The target is the ATP synthase epsilon chain from Acetobacteraceae.

Target sequence: MRLTIATPDALLLEQDGVVSLRAEDESGTFGIMAGHVPFLTALTPSVVSWRDENGREKHCAVRGGLLTVRDGQQIAIATRQAFLGDDIARLEDKLRAGIAAAEESERTERVAAAQMQAAAIRRIMGLLRPGLAGPGRRGAP

Starting nanobody, numbered sequentially rather than by an antibody scheme: QVQLQESGGGLVQAGGSLRLSCAASGNISVSGSMGWYRQAPGKEREFVAAIYGGGRTFYADSVKGRFTISRDNAKNTVYLQMNSLKPEDTAVYYCASMIDGYWGQGTQVTVSS

The predicted pose of the binder on its target:
Amino acid sequence: MRLTIATPDALLLEQDGVVSLRAEDESGTFGIMAGHVPFLTALTPSVVSWRDENGREKHCAVRGGLLTVRDGQQIAIATRQAFLGDDIARLEDKLRAGIAAAEESERTERVAAAQMQAAAIRRIMGLLRPGLAGPGRRGAP
Amino acid sequence: QVQLQESGGGLVQAGGSLRLSCAASGNISVSGSMGWYRQAPGKEREFVAAIYGGGRTFYADSVKGRFTISRDNAKNTVYLQMNSLKPEDTAVYYCASMIDGYWGQGTQVTVSS
Repeated sequence: MRLTIATPDALLLEQDGVVSLRAEDESGTFGIMAGHVPFLTALTPSVVSWRDENGREKHCAVRGGLLTVRDGQQIAIATRQAFLGDDIARLEDKLRAGIAAAEESERTERVAAAQMQAAAIRRIMGLLRPGLAGPGRRGAP
Repeated sequence: QVQLQESGGGLVQAGGSLRLSCAASGNISVSGSMGWYRQAPGKEREFVAAIYGGGRTFYADSVKGRFTISRDNAKNTVYLQMNSLKPEDTAVYYCASMIDGYWGQGTQVTVSS
């Protein structure tokens, strides 16, 4: 599988050879393996973990976001803020700090936050090829 | 050793039903994300169904409406109820711990016409 992680500002990761991924949404922890049906879910603030073909585990803390699976092979994460690292405890600390900073900022900037997340999702959807353009909302001129 | 053990496979006539069970042991908990995959002769292993930690379920289009995934957390067991079976459902069925990336050994399901 190919994993892509992006924020509004940058493409943070694009990695092939992903054999499994685990993440968390409001329903709890879930896993993705090759051949999984297409779906879309909103991630909680949590650590995303995946394993490569060499058995190595990698981690990324995300301050919420959107996860999509396409063609059983492509996993895309669009998030407002992400931290790559190899120490889960440090990632959780960075995530906690990022949430606190974002909550302070949101009391003063509510509209801008929503627009930036929408832009990150559109960027990820654009990278997934015209298959995104295939969802049943093509009425636009 | 940590294992996923499938059972309940066998030979059944088209239109019949089977229930597969997957008992997890060791450090594997079925309260997380669990799934069923299948592999027919000469084909790649394909997704059948998944159940996630919150109880949300997913099905391949080819089985939707006929198959039901469920679990019993107290028994650490996942089930696949297969109804209205077709010859095309003939395969080895594998249980998977999708959080841990583990596979069971598989159980044969054969649907005769």

All structures and binding outcomes here are computed predictions, not laboratory measurements.

Round 1. What does Y52L, in the binder's CDR2, do to the starting design?

Result: It is predicted to weaken binding greatly. Y52 packs against the target's F30 and F39 and hydrogen-bonds to its H36. Leucine has neither a ring nor a polar group, which may explain why the variant finds no reliable pose.

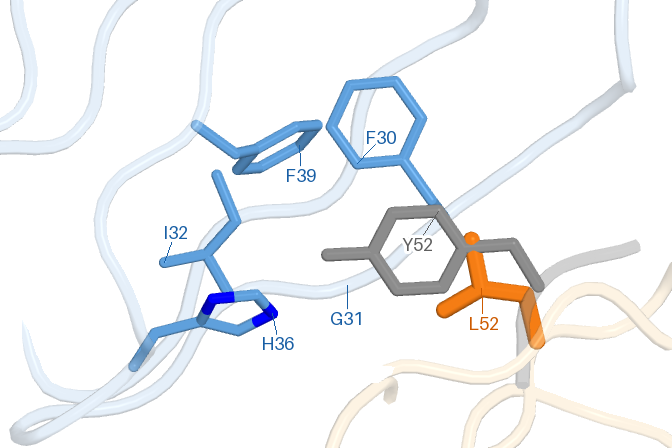
Y52L beside target F30, H36 and F39, with the old side chain gray, the new one orange and target residues blue. These views use one predicted model apiece and draw its polar contacts as dashes; the text follows the consensus of the predictions, so the two can differ.

Round 2. How does Y59Q+G101A, spanning CDR2 and CDR3, compare with the incumbent, still the starting design?

Result: The pair is predicted to bind worse. Y59 only grazes target V37, and G101 target M33 and R51. The variant's placement is uncertain, and such faint contacts do not explain the loss.

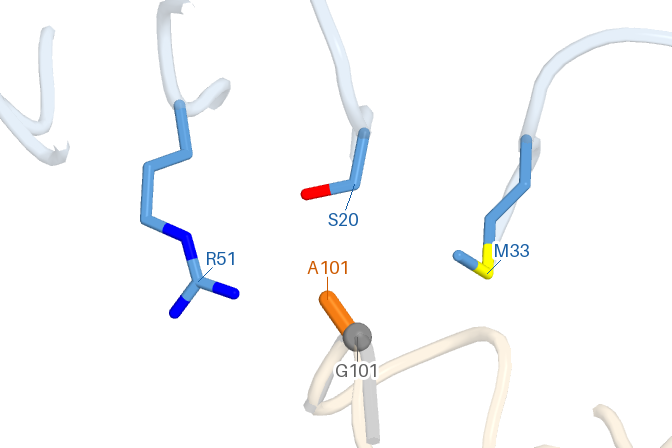
G101A near target S20, M33 and R51.

Round 3. What happens with F58Y in CDR2?

Result: This change is predicted to destabilize the complex. F58 rests on target H36, V37 and F39. The added hydroxyl may fit poorly there, but with no dependable pose this remains a guess.

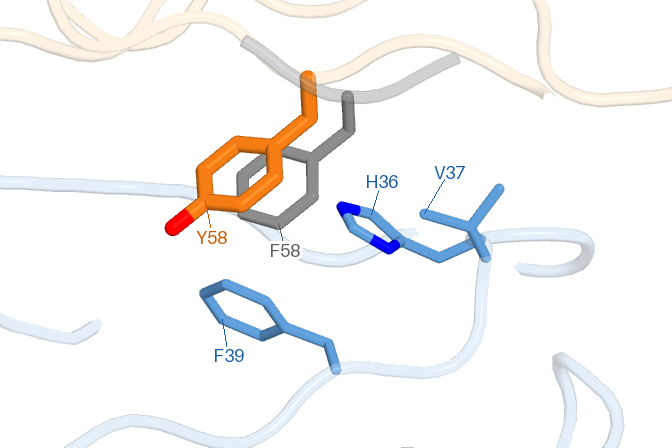
F58Y with target H36, V37 and F39.

Round 4. What about I99Q+D100Y in CDR3?

Result: Together they are predicted to strengthen binding, and both enter the incumbent. I99 lay against target R22, T29 and F30. Q99 keeps the R22 contact, hydrogen-bonds to T29 and makes a backbone hydrogen bond with target S20. Where D100 only brushed target R51, Y100 forms a backbone hydrogen bond with it and packs against R22. Binder G53 also gains a backbone-to-backbone bond with T29. Glutamine plausibly suits these polar neighbors, and aromatic rings pair well with arginine, but this round cannot divide the credit.

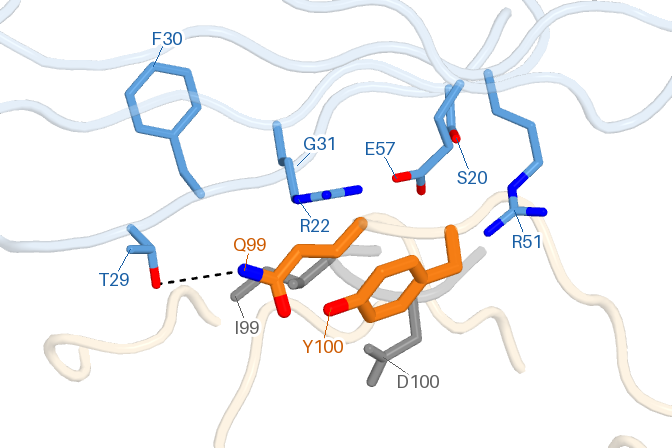
I99Q+D100Y among target S20, R22, T29 and R51.

Round 5. How does the new incumbent respond to S33I+G101L, in CDR1 and CDR3?

Result: It is predicted to bind much worse, with no reliable pose. S33 sits against target F30 and hydrogen-bonds to the backbone of target G31, while G101 now has a backbone hydrogen bond with target S20. Isoleucine lacks serine's hydroxyl and leucine adds bulk, so either could be responsible.

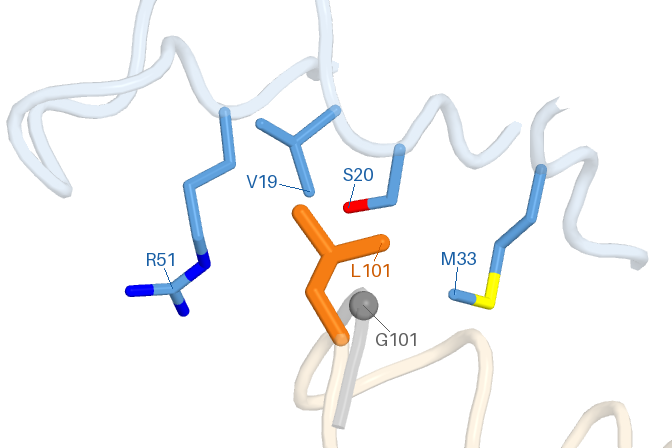
G101L, laid onto the earlier design's pose, near target V19, S20, M33 and R51.

Round 6. What follows from R56K+G101V, in CDR2 and CDR3?

Result: The pair is predicted to destabilize the complex severely, leaving its geometry unresolved. R56 forms a salt bridge with target D25, and lysine keeps the charge but not the reach or shape. Valine may also disturb the backbone bond between position 101 and target S20.

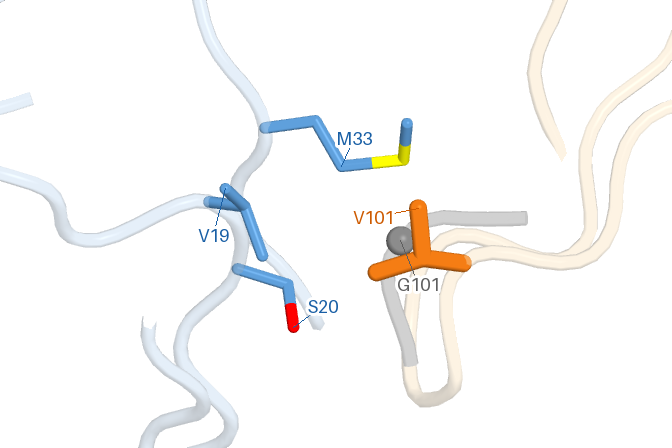
G101V beside target V19, S20 and M33.

Round 7. How does M98T+Y100E in CDR3 fare?

Result: These changes are predicted to weaken binding sharply. T98 contacts target G31 and M33, as methionine did. E100 keeps the backbone bond with target R51 and trades ring packing on target R22 for a salt bridge, but lies near the target's negative E57. Binder Y37 also loses its hydrogen bond to the backbone of target A34. Charge repulsion may contribute, though neither change is isolated.

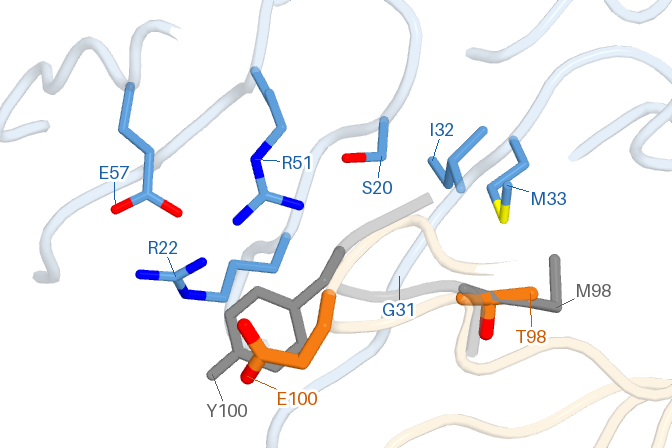
M98T+Y100E with target R22, G31, M33, R51 and E57.

Round 8. What does Y102K in CDR3 do?

Result: It is predicted to leave binding essentially unchanged, and the incumbent stays. Y102 only skims target R51, and lysine makes no lasting contact, so little seems at stake here.

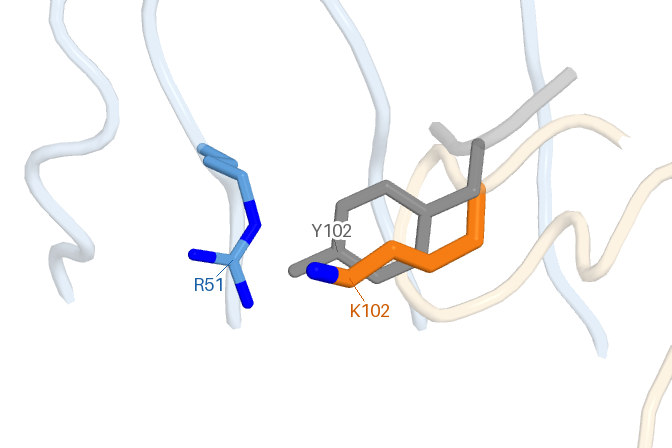
Y102K near target R51.

Round 9. What is the effect of Y100N in CDR3?

Result: The variant is predicted to bind worse. Asparagine preserves the backbone bond with target R51 but gives up the packing on target R22. As the only change, it suggests that the tyrosine ring itself contributes.

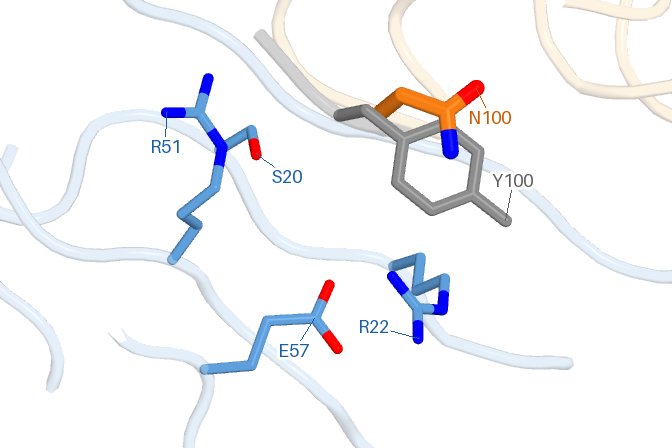
Y100N beside target R22, R51 and E57.

Round 10. What about S33D+Y100D, in CDR1 and CDR3?

Result: This combination is predicted to destabilize the complex greatly, and no trustworthy pose emerges. It puts a charge where serine meets target F30 and G31, and removes the ring from target R22. Both are plausible costs.

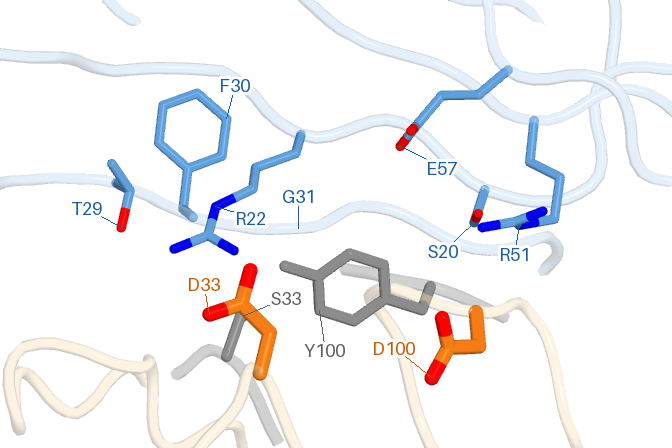
S33D+Y100D with target R22, F30, G31 and R51.

Round 11. How does R56H+A96I, in CDR2 and CDR3, compare?

Result: It is predicted to bind far worse, without a settled pose. Histidine, shorter and mostly neutral, is unlikely to keep the salt bridge to target D25. A96 scarcely reaches target M33, but isoleucine's bulk could matter too.

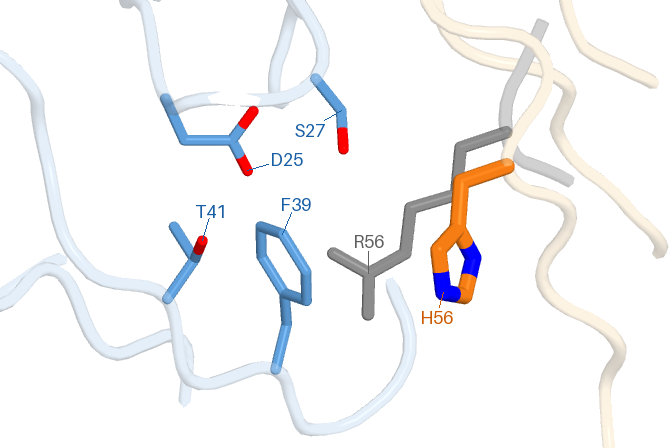
R56H near target D25, S27 and F39.

Round 12. What happens with F58N in CDR2?

Result: It is predicted to strengthen binding and joins the incumbent. F58 was packed against target V37 and F39, whereas N58 only grazes these and target H36. Binder Y37 loses its bond to target A34 as well. The contacts do not explain the gain, though the tyrosine result also fits a preference for less bulk.

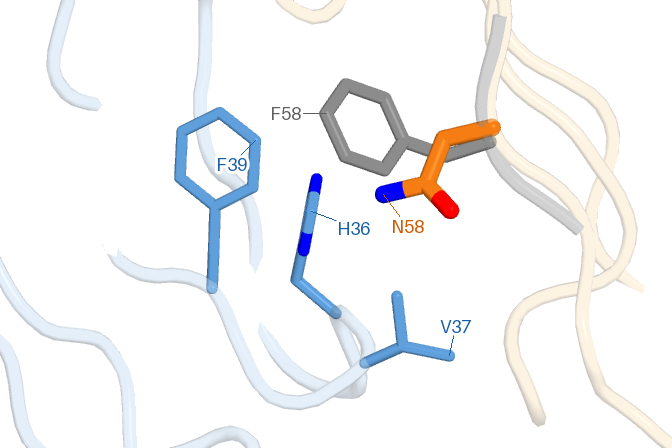
F58N with target H36, V37 and F39.

Round 13. What does S97L+M98I in CDR3 do?

Result: The pair is predicted to weaken binding greatly, and its placement is unreliable. S97 makes only glancing contact with target M33, while M98 lies against target G31 and M33. Branched side chains may fit less well than small serine and flexible methionine.

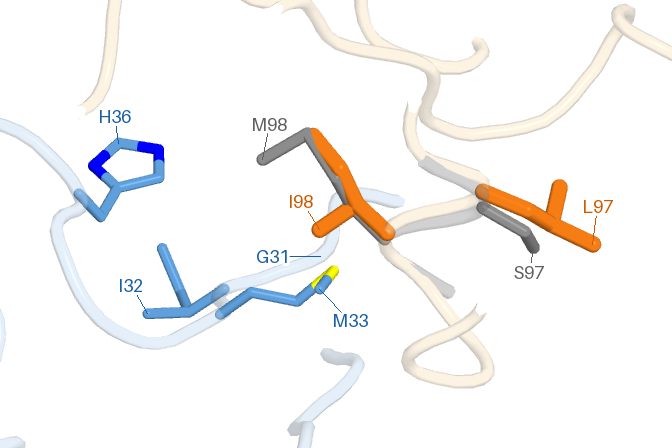
S97L+M98I beside target G31, I32 and M33.

Round 14. How does S33T+Y102Q, in CDR1 and CDR3, fare?

Result: It is predicted to destabilize the complex. T33 keeps serine's contacts and adds packing on target G31. Q102 still brushes target M33 but no longer R51. Backbone hydrogen bonds shift: binder Y37 moves from target M33 to A34, and Q99 replaces G101 at target S20. These exchanges offer no clear cause.

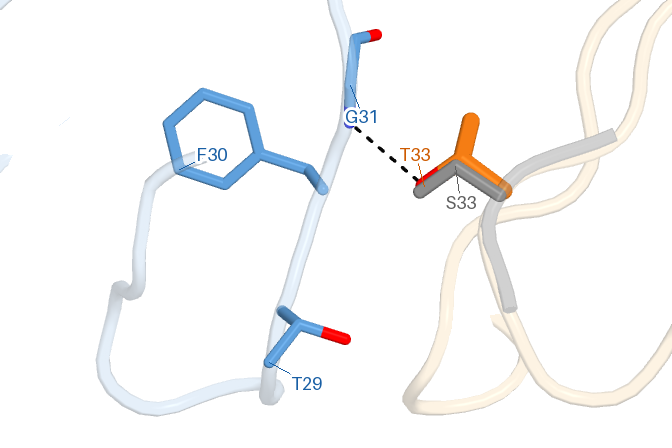
S33T with target T29, F30 and G31.

Round 15. What follows from Y52H+S97E, in CDR2 and CDR3?

Result: The variant is predicted to bind better and becomes the incumbent. H52 keeps tyrosine's packing on target F30 and hydrogen bond to H36, while binder R56 takes over the contact with target F39. E97, like serine, hardly meets target M33. Binder Y37 regains its bond to target A34, F47 replaces it against target G35, and G101 loses its bond to target S20. Histidine offers the polar ring that leucine lacked, though its share of the gain is unknown.

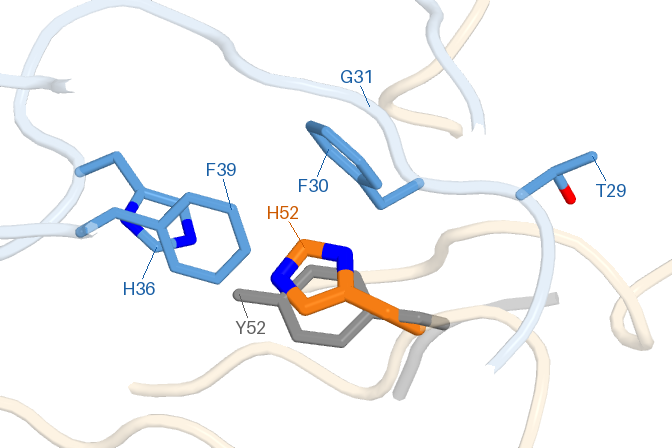
Y52H beside target F30, H36 and F39.

The best design overall carries Y52H+F58N+S97E+I99Q+D100Y and is predicted to bind far better than the start, with a confidently modelled interface.

Final sequence: QVQLQESGGGLVQAGGSLRLSCAASGNISVSGSMGWYRQAPGKEREFVAAIHGGGRTNYADSVKGRFTISRDNAKNTVYLQMNSLKPEDTAVYYCAEMQYGYWGQGTQVTVSS

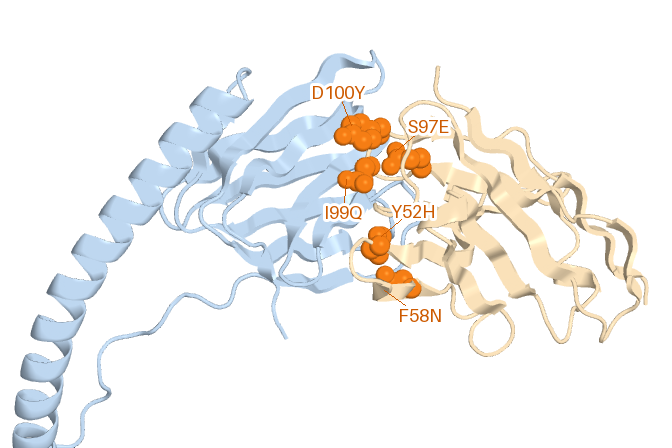
The final complex, with the target pale blue, the binder pale orange and side chains that differ from the start as orange spheres.

For this target, the predictions favor a hydrogen-bonding ring at binder position 52, against target F30 and H36, and tyrosine at 100, against target R22 and R51. They prefer asparagine to an aromatic residue at 58, which in the final model packs on target H36, V37 and F39. Glutamine at 99 accompanies a gain but is never tested alone. Framework Y37, F47 and W103, never varied, cover the target stretch from M33 to V37.

The predictions also favor keeping small, polar S33 at target G31, positive R56 at target D25, flexible M98 at target M33, and glycine at 101, although the evidence for each comes only from paired changes. They argue against leucine at 52, tyrosine at 58 and asparagine at 100. Acidic residues at 100 also look unpromising, even when a salt bridge forms.